# Redesigning a nanobody against a winged helix-turn-helix regulator

The starting design is a 118-residue nanobody (VHH) modelled against a largely helical patch of its target, a winged helix-turn-helix transcriptional regulator from Bacillota.

Target sequence: MKNERKDLIVKYIEVNDCITNKEARKLLGLADSTTKRMLNEMVKEDILKIEGERKARKYLLSKR

Starting design: QVQLVESGGGLVQAGGSLRLSCAASRSISSIYSMGWYRQAPGKQRELVADIYRFGYTYYADSVKGRFTIARDNAKNTAYLQMNSLKPEDTAVYYCNARLYGRDGKQLWGQGTQVTVSS

Predicted structure:
Amino acid sequence: MKNERKDLIVKYIEVNDCITNKEARKLLGLADSTTKRMLNEMVKEDILKIEGERKARKYLLSKR
Amino acid sequence: QVQLVESGGGLVQAGGSLRLSCAASRSISSIYSMGWYRQAPGKQRELVADIYRFGYTYYADSVKGRFTIARDNAKNTAYLQMNSLKPEDTAVYYCNARLYGRDGKQLWGQGTQVTVSS
């Protein structure tokens, strides 16, 4: 199966403007560590950017 | 400036097939979704199909099972295989691409006519 999980994150942000780790974990039904790794990969790929720190951390579509 | 270049439309008899293509005029790594909308005379433009970078696809109910969308990310090109065409599929088909990193910018093709005769 292809990794459509990243596509679902992008679709969520198109509607909701951002996503938190907790929201991504619930959206995808994944463990915390798997979710964190995927989100970090998407940041490294310049698909997402991080805004805020700690509990306020959220991910947006990159504006570069 | 980037443009979407569309091809593959035309006239076909009912039951026939057409394959639409849509390519970015320059290489862009930031396209996360490509797809087609269509607009028949007197109707609003509707989403027909789209495909996301990692393979998630959407199809309108009216085309499910007859149309297949595919994407070549290296070429920034999408293909819409349209089988079992019906007169109701007659419309101008517009390629669309959505990009991240530029405030959610969308690109639109100029449209290609698909006419299905009975």
């Amino acid at each position: 199966m292809k990794n459509e999980r990243k596509d679902l994150i992008v679709k969520y942000i198109e509607v909701n403007d951002c996503i938190t780790n907790k929201e991504a974990r619930k959206l995808l039904g994944l463990a915390d560590s798997t979710t964190k790794r995927m989100l970090n990969e998407m940041v490294k790929e310049d698909i997402l950017k991080i805004e805020g720190e700690r509990k306020a951390r959220k991910y947006l579509l990159s504006k570069r | 400036q980037v443009q979407l270049v569309e091809s593959g439309g035309g006239l076909v008899q009912a039951g026939g097939s057409l394959r639409l293509s849509c390519a970015a005029s320059r290489s862009i790594s930031s396209i996360y979704s490509m797809g087609w909308y269509r607009q028949a005379p007197g109707k609003q433009r509707e989403l027909v199909a789209d495909i996301y970078r990692f393979g998630y696809t959407y199809y309108a109910d009216s085309v499910k099972g007859r149309f297949t969308i595919a994407r070549d990310n290296a070429k920034n090109t999408a293909y819409l295989q349209m089988n079992s065409l019906k007169p109701e599929d007659t419309a101008v088909y517009y390629c669309n691409a959505r990009l991240y990193g530029r405030d959610g910018k969308q690109l639109w093709g100029q449209g290609t006519q698909v006419t299905v005769s009975s």

Numbering runs sequentially along each chain, not by an antibody scheme. All structures and binding outcomes here are computational estimates, and none has been measured.

The binder's CDR2 gathers around target D7, hydrogen bonding to it through the backbones of R53, F54, G55 and Y56, while Y52, F54 and Y56 lie against the surrounding helix. Target E14 takes hydrogen bonds from binder Y32 (CDR1) and Y52, and a salt bridge from R98 (CDR3). Binder Y100, also in CDR3, rests on target I47 and L61.

Each step tests a mutation on the incumbent, the best design so far.

## Step 1: R53S

With R53S, does the binder become less sticky toward the target?

Result: Yes, it is predicted to be far less sticky. R53 bonds to target D7 through its backbone, which serine also has, yet the variant finds no reliable pose. The arginine side chain may support the loop's shape or offer favorable charge near D7. The starting design stays.

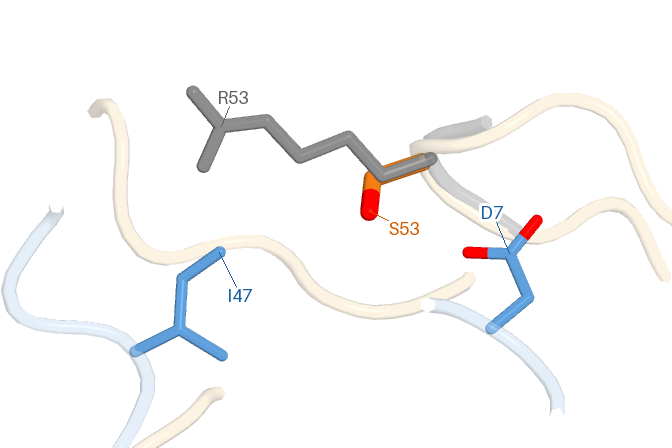
R53S laid onto the earlier pose by target D7 and I47, with the old side chain gray, the new one orange and target residues blue. Throughout, dashed lines are the polar contacts of just the one model drawn; the text counts only contacts that most of the models share.

## Step 2: Y56L

Does Y56L strengthen or weaken the complex?

Result: It strengthens the modelled complex and is carried forward. Tyrosine touches target E4, D7, L8 and K11; leucine touches only D7 and L8, keeping the backbone bond to D7. Elsewhere, binder Y32 replaces Y100 against target L61, and binder R102 reaches target R64. A compact hydrophobic side chain may suit L8 better, though these other shifts could also contribute.

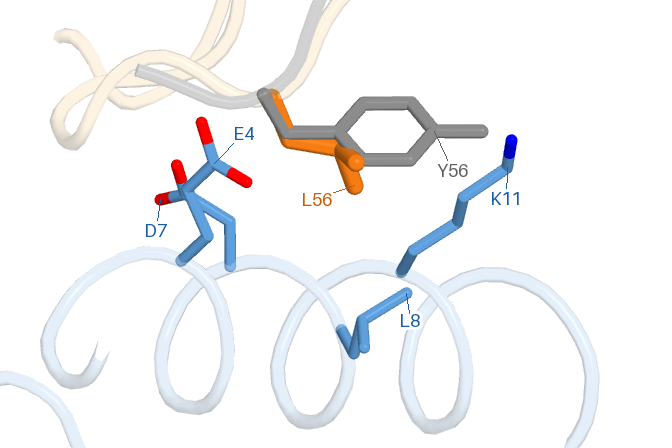
Y56L beside target E4, D7, L8 and K11.

## Step 3: Y32R

Were the binder to carry Y32R, how would it fare against the incumbent?

Result: Likely on par, so the incumbent stays. Arginine still lies against target V10 and E14, turning the hydrogen bond to E14 into a salt bridge, but it leaves L61. Binder Y100 gains target V10, while binder R102 loses target R64. The gains and losses appear to cancel.

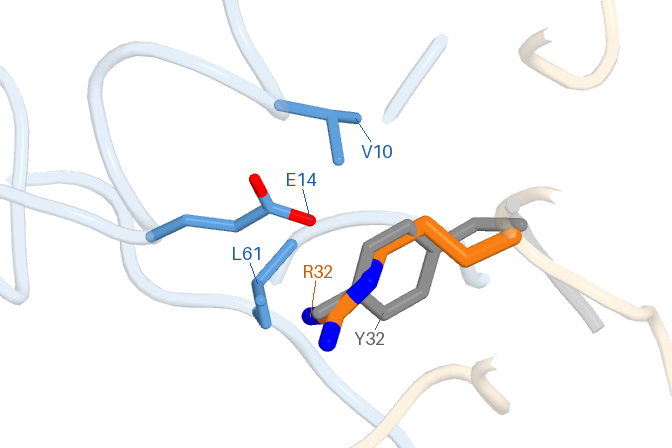
Y32R with target V10, E14 and L61.

## Step 4: F54Y

Should F54Y be avoided?

Result: Not necessarily; it is predicted to be about neutral. Either ring sits against target N3, K6 and D7 with the backbone bond to D7 intact, although binder Y32 loses target L61. The added hydroxyl finds no bonding partner on the target, which may be why it adds nothing. F54 stays.

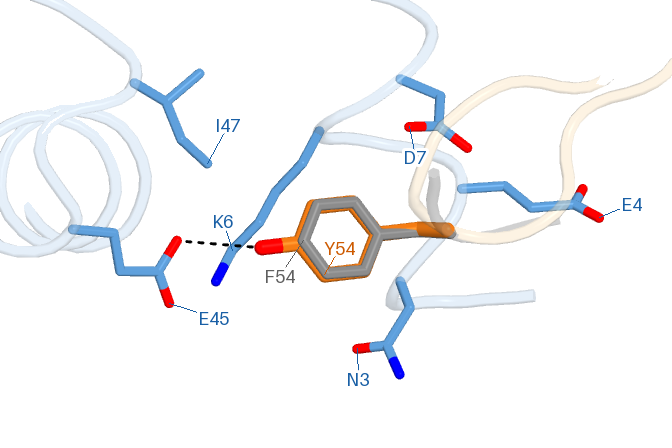
F54Y among target N3, K6, D7 and I47.

## Step 5: Y100L

Is binding increased, decreased or unchanged by Y100L?

Result: Predicted binding is increased, and Y100L joins Y56L in the incumbent. Tyrosine touches only target I47, whereas leucine reaches both I47 and L61, suggesting a better fit to this aliphatic patch. Binder Y32 also leaves target E14 and L61 to lie against and hydrogen bond with D7. The gain comes despite binder R102 approaching the similarly charged target K49.

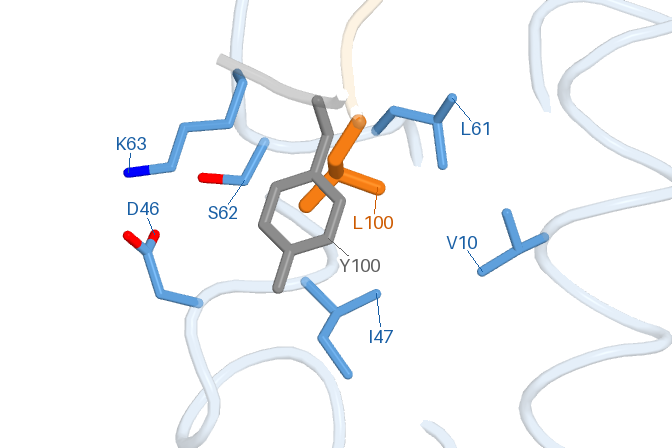
Y100L near target V10, I47, L61 and K63.

## Step 6: R53K

Should R53K be a priority when choosing binders to make?

Result: No, predicted binding falls sharply. In the incumbent, R53 only grazes target D7 and I47, yet lysine leaves the binder without a dependable placement. Positive charge alone seems insufficient. Arginine's shape or hydrogen bonding may matter, but its target contacts do not explain the loss.

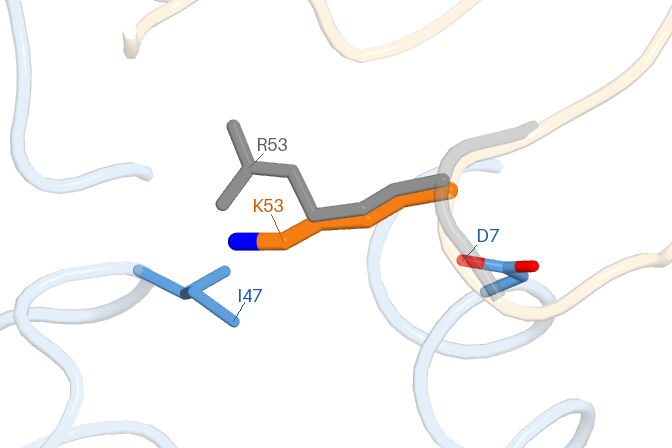
R53K superimposed on the earlier pose, with target D7 and I47.

## Step 7: Y52R

Does the Y52R variant cling less well to the target?

Result: Yes, far less well in the prediction. Y52 lies along target D7 and K11 and hydrogen bonds to E14; with arginine, no convincing complex emerges. Arginine might seem suited to those acidic residues, but it removes the ring and may bring positive charge too close to K11.

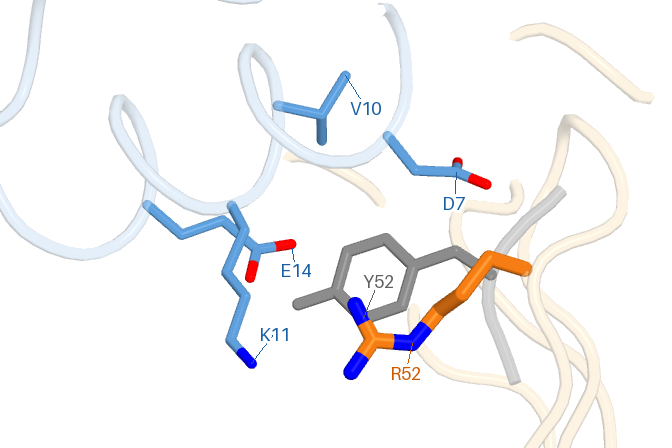
Y52R alongside target D7, V10, K11 and E14.

## Step 8: F54I

Does F54I make the complex stronger or weaker?

Result: Much weaker, as computed. F54 covers target N3, K6, D7 and I47 and bonds to D7 through its backbone, while the isoleucine variant cannot be placed with confidence. Since tyrosine is tolerated in step 4, the site probably needs a flat aromatic ring more than hydrophobicity alone.

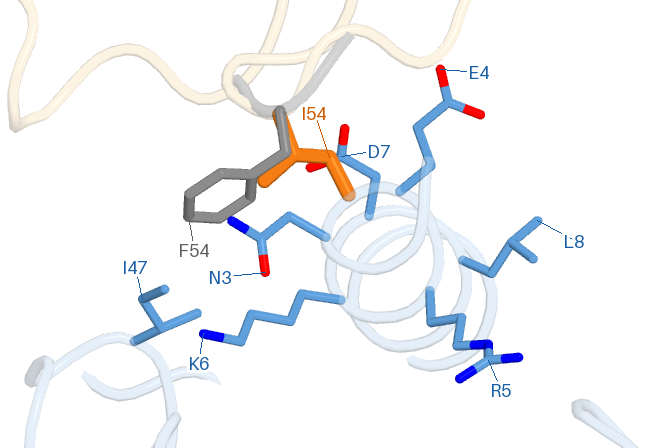
F54I laid onto the earlier pose near target N3, K6, D7 and I47.

## Step 9: R102Y

How would a binder carrying R102Y compare with the incumbent?

Result: Likely worse. This CDR3 arginine touches target L60 and hydrogen bonds to the backbone of L61, though it sits near the positive K49. Tyrosine removes that repulsion, keeps L60, and touches and hydrogen bonds to target R64. Losing the L61 bond may outweigh those gains, and R102 stays.

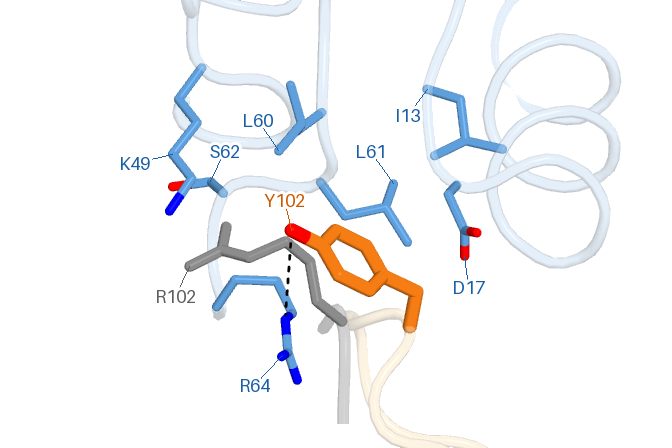
R102Y with target K49, L60, L61 and R64.

## Step 10: G101F

Is G101F a mutation to avoid?

Result: No, it boosts predicted binding, and the incumbent becomes Y56L/Y100L/G101F. Glycine merely brushes target L61, while phenylalanine lies against K63 and R64, whose long side chains can suit an aromatic ring. Binder L100 loses target L61 but gains a backbone-to-backbone hydrogen bond with K63. Binder Y32 also gains target I47, and binder Y52 settles against target E14. The ring plausibly helps anchor CDR3 to the target's tail.

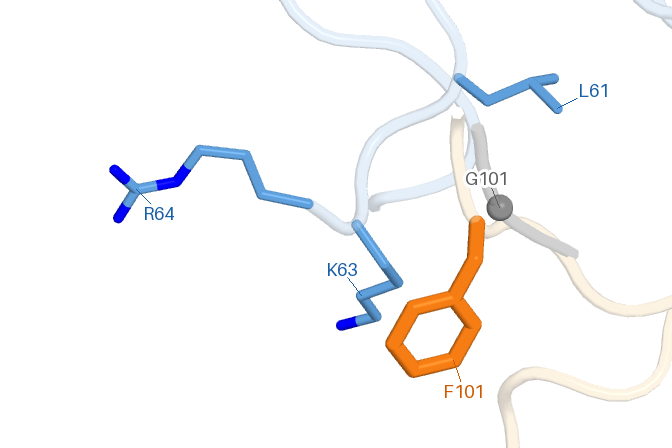
G101F beside target L61, K63 and R64.

## Step 11: Y58D

Does Y58D leave binding increased, decreased or unchanged?

Result: Greatly decreased, by prediction. Neither residue at this CDR2 position makes lasting contact with the target, so direct contacts do not explain the drop. Binder Y52 no longer packs against target E14, and binder R102 loses its packing and hydrogen bond with target L61, suggesting an indirect effect through loop shape or charge.

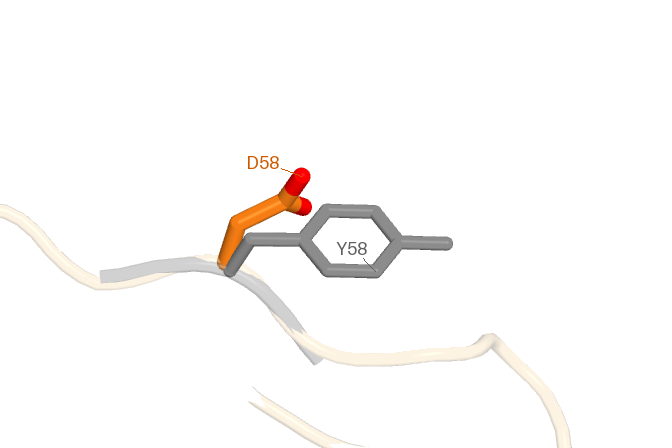
Y58D with the old binder laid onto the new pose and no target residue close enough to draw.

## Step 12: Y52E

Does Y52E deserve priority among binders to make?

Result: No, expected binding falls steeply. Y52 now rests on target D7, K11 and E14 and hydrogen bonds to E14; the glutamate variant has no trustworthy pose. Repulsion from D7 and E14 is plausible, but arginine also fares badly here, so losing tyrosine's ring and hydroxyl may be the shared cause.

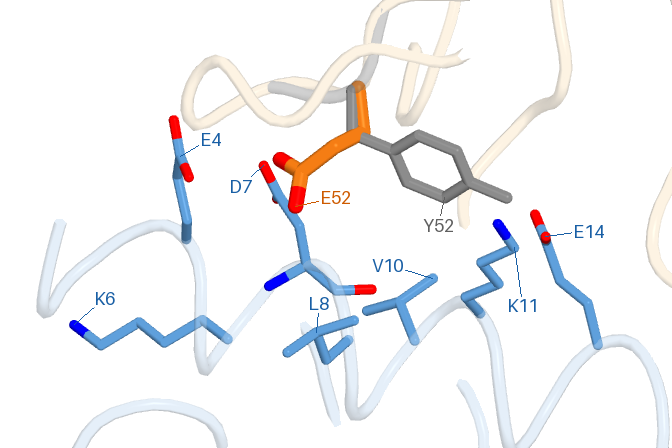
Y52E placed on the earlier pose among target D7, K11 and E14.

## Step 13: Y32D

With Y32D, does the binder lose stickiness?

Result: Yes, the predicted loss is large. Y32 hydrogen bonds to target D7 and nestles against D7, V10 and I47. With aspartate, the binding arrangement is uncertain. A short acidic side chain probably covers the hydrophobic V10 and I47 poorly and may repel D7.

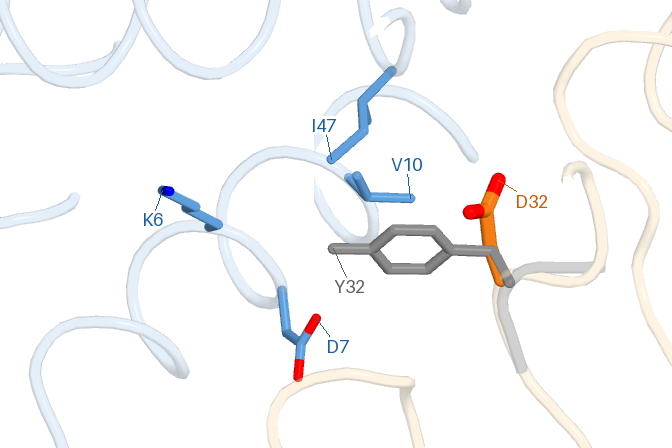
Y32D overlaid on the earlier pose with target K6, D7, V10 and I47.

## Step 14: R102Y

With F101 now next door, does R102Y strengthen or weaken the complex?

Result: It greatly weakens the predicted complex. R102 now runs along target L60, L61, K63 and R64, hydrogen bonding to the backbone of L61 and pairing its own backbone with that of K63. Tyrosine yields no reliable pose. The penalty exceeds that in step 9, perhaps because more of the interface now depends on this arginine.

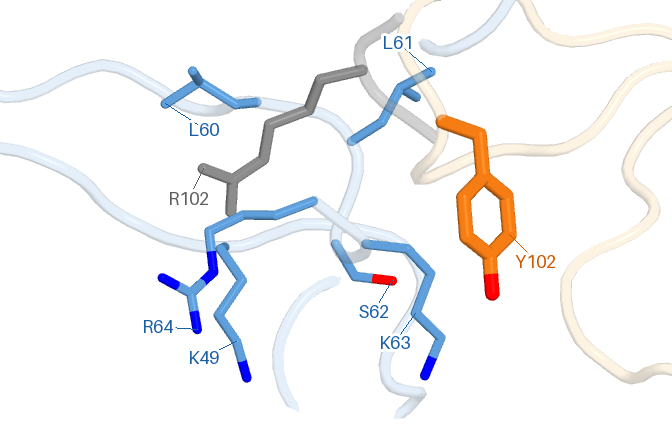
R102Y laid onto the earlier pose beside target L60, L61, K63 and R64.

## Step 15: R53W

Were the binder to carry R53W, how would it rank beside the incumbent?

Result: Likely far worse. Arginine makes only glancing contact with target D7 and I47, but the larger tryptophan gives no credible placement. Bulk does not appear to replace whatever arginine supplies.

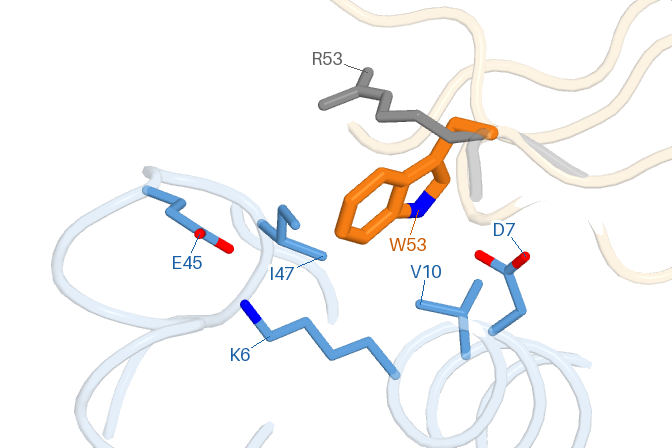
R53W set on the earlier pose near target D7, E45 and I47.

## Step 16: R98M

Should a designer steer clear of R98M?

Result: Yes, computed binding drops sharply. Methionine still touches target E14 but, being uncharged, cannot keep arginine's salt bridge. Binder L100 also loses its backbone bond with target K63, and binder R102 loses its hold on target L61. The salt bridge may help position the rest of CDR3.

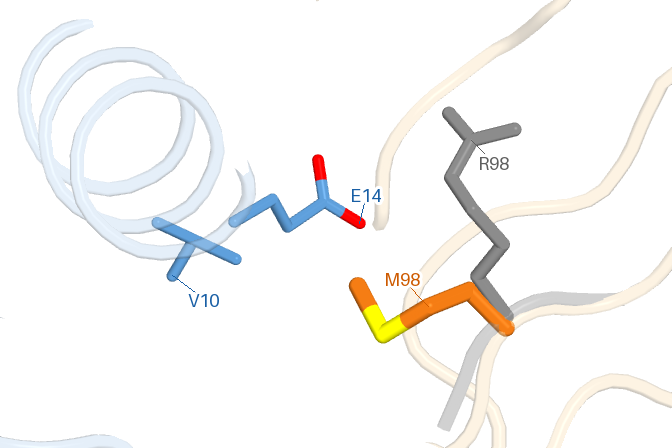
R98M next to target V10 and E14.

## Step 17: Y32H

Is binding with Y32H best classed as increased, decreased or unchanged?

Result: Decreased, and by a large predicted margin. Histidine touches target V10 and E14, giving up I47 and all contact with D7. Binder Y52 loses its packing against target E14, and binder L100 its bond with target K63. New contacts from binder R53, L56 and L100, to target D7, E4 and V10 respectively, do not compensate. Histidine may lack the reach of tyrosine, or of the arginine tolerated in step 3.

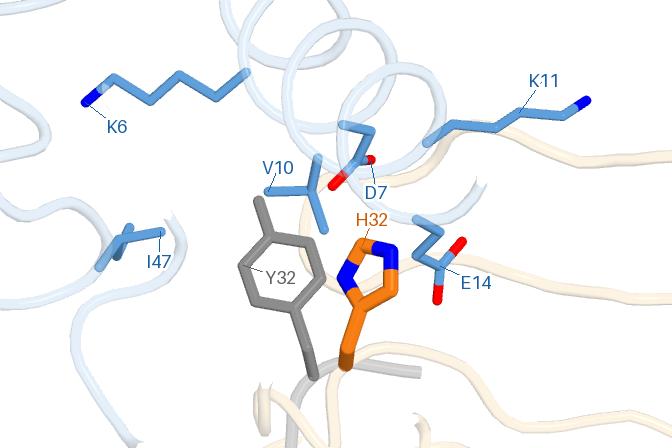
Y32H among target D7, V10, E14 and I47.

## Step 18: R53Y

Should R53Y move up the list of binders to make?

Result: No, modelled binding falls a long way. Arginine's faint contact with target D7 and I47 gives way to an unresolved pose. With serine, lysine and tryptophan faring similarly, a role specific to arginine seems likely, though the contacts do not reveal it.

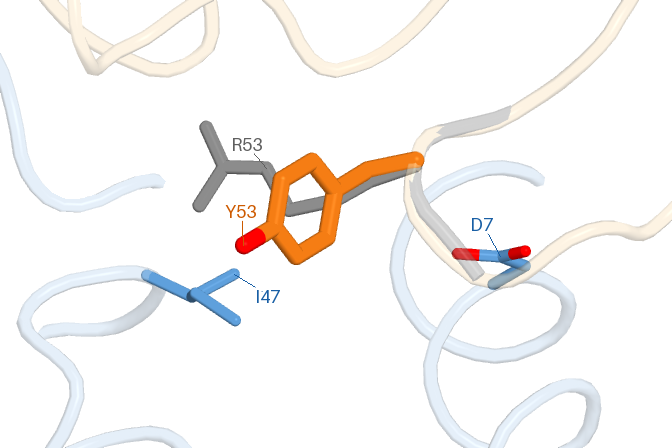
R53Y superimposed on the earlier pose by target D7 and I47.

## Step 19: G55P

Does G55P tighten or loosen the complex?

Result: It is predicted to loosen it severely, so the incumbent stays. G55 hydrogen bonds to target D7 through its backbone, and the proline variant has no well-defined pose. Proline lacks the amide hydrogen to donate such a bond, and its rigid ring may also distort the loop.

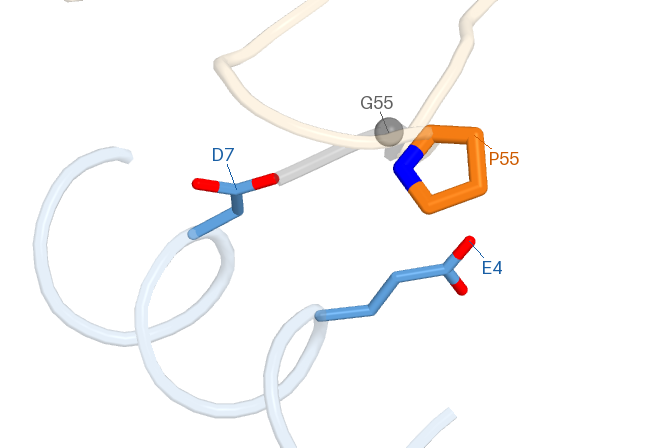
G55P laid onto the earlier pose beside target E4 and D7.

## The final design

The best design is Y56L/Y100L/G101F. It is predicted to bind far better than the start, with a confidently modelled interface.

Final sequence: QVQLVESGGGLVQAGGSLRLSCAASRSISSIYSMGWYRQAPGKQRELVADIYRFGLTYYADSVKGRFTIARDNAKNTAYLQMNSLKPEDTAVYYCNARLLFRDGKQLWGQGTQVTVSS

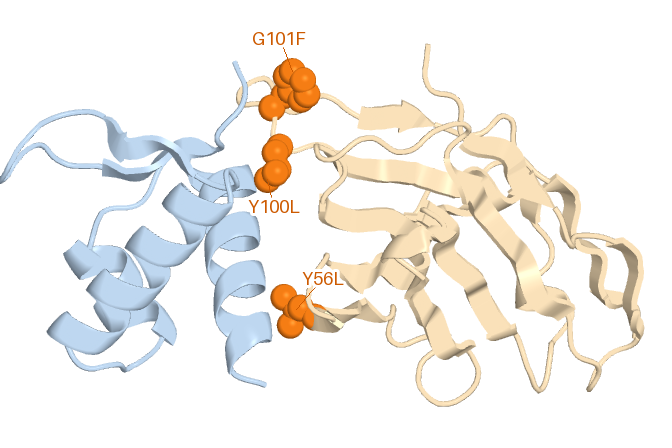
The whole final complex, with the target pale blue, the binder pale orange and the side chains changed by Y56L/Y100L/G101F as orange spheres.

## What this target wants from a binder

Along the target helix bearing D7 and E14, the predictions favor polar anchors surrounded by close packing. Target D7 takes hydrogen bonds from binder Y32 and the backbones of F54, G55 and L56, while target E14 pairs with binder Y52 and the positive R98. On the binder, the preferred side chains are tyrosine at 52, an aromatic ring at 54 and leucine at 56, with glycine kept at 55. Position 32 appears to need reach: tyrosine serves, and arginine matches it in an earlier incumbent.

Toward the target's tail, the predictions favor a CDR3 with leucine at 100 against target I47, phenylalanine at 101 against target K63 and R64, and arginine at 102 bonding to the target's backbone.

They disfavor shorter polar residues at binder position 32, either charge at 52, isoleucine at 54, proline at 55, loss of charge at 98 and tyrosine at 102. They also favor keeping binder R53 and Y58, where every replacement tried is costly despite little or no direct contact with the target.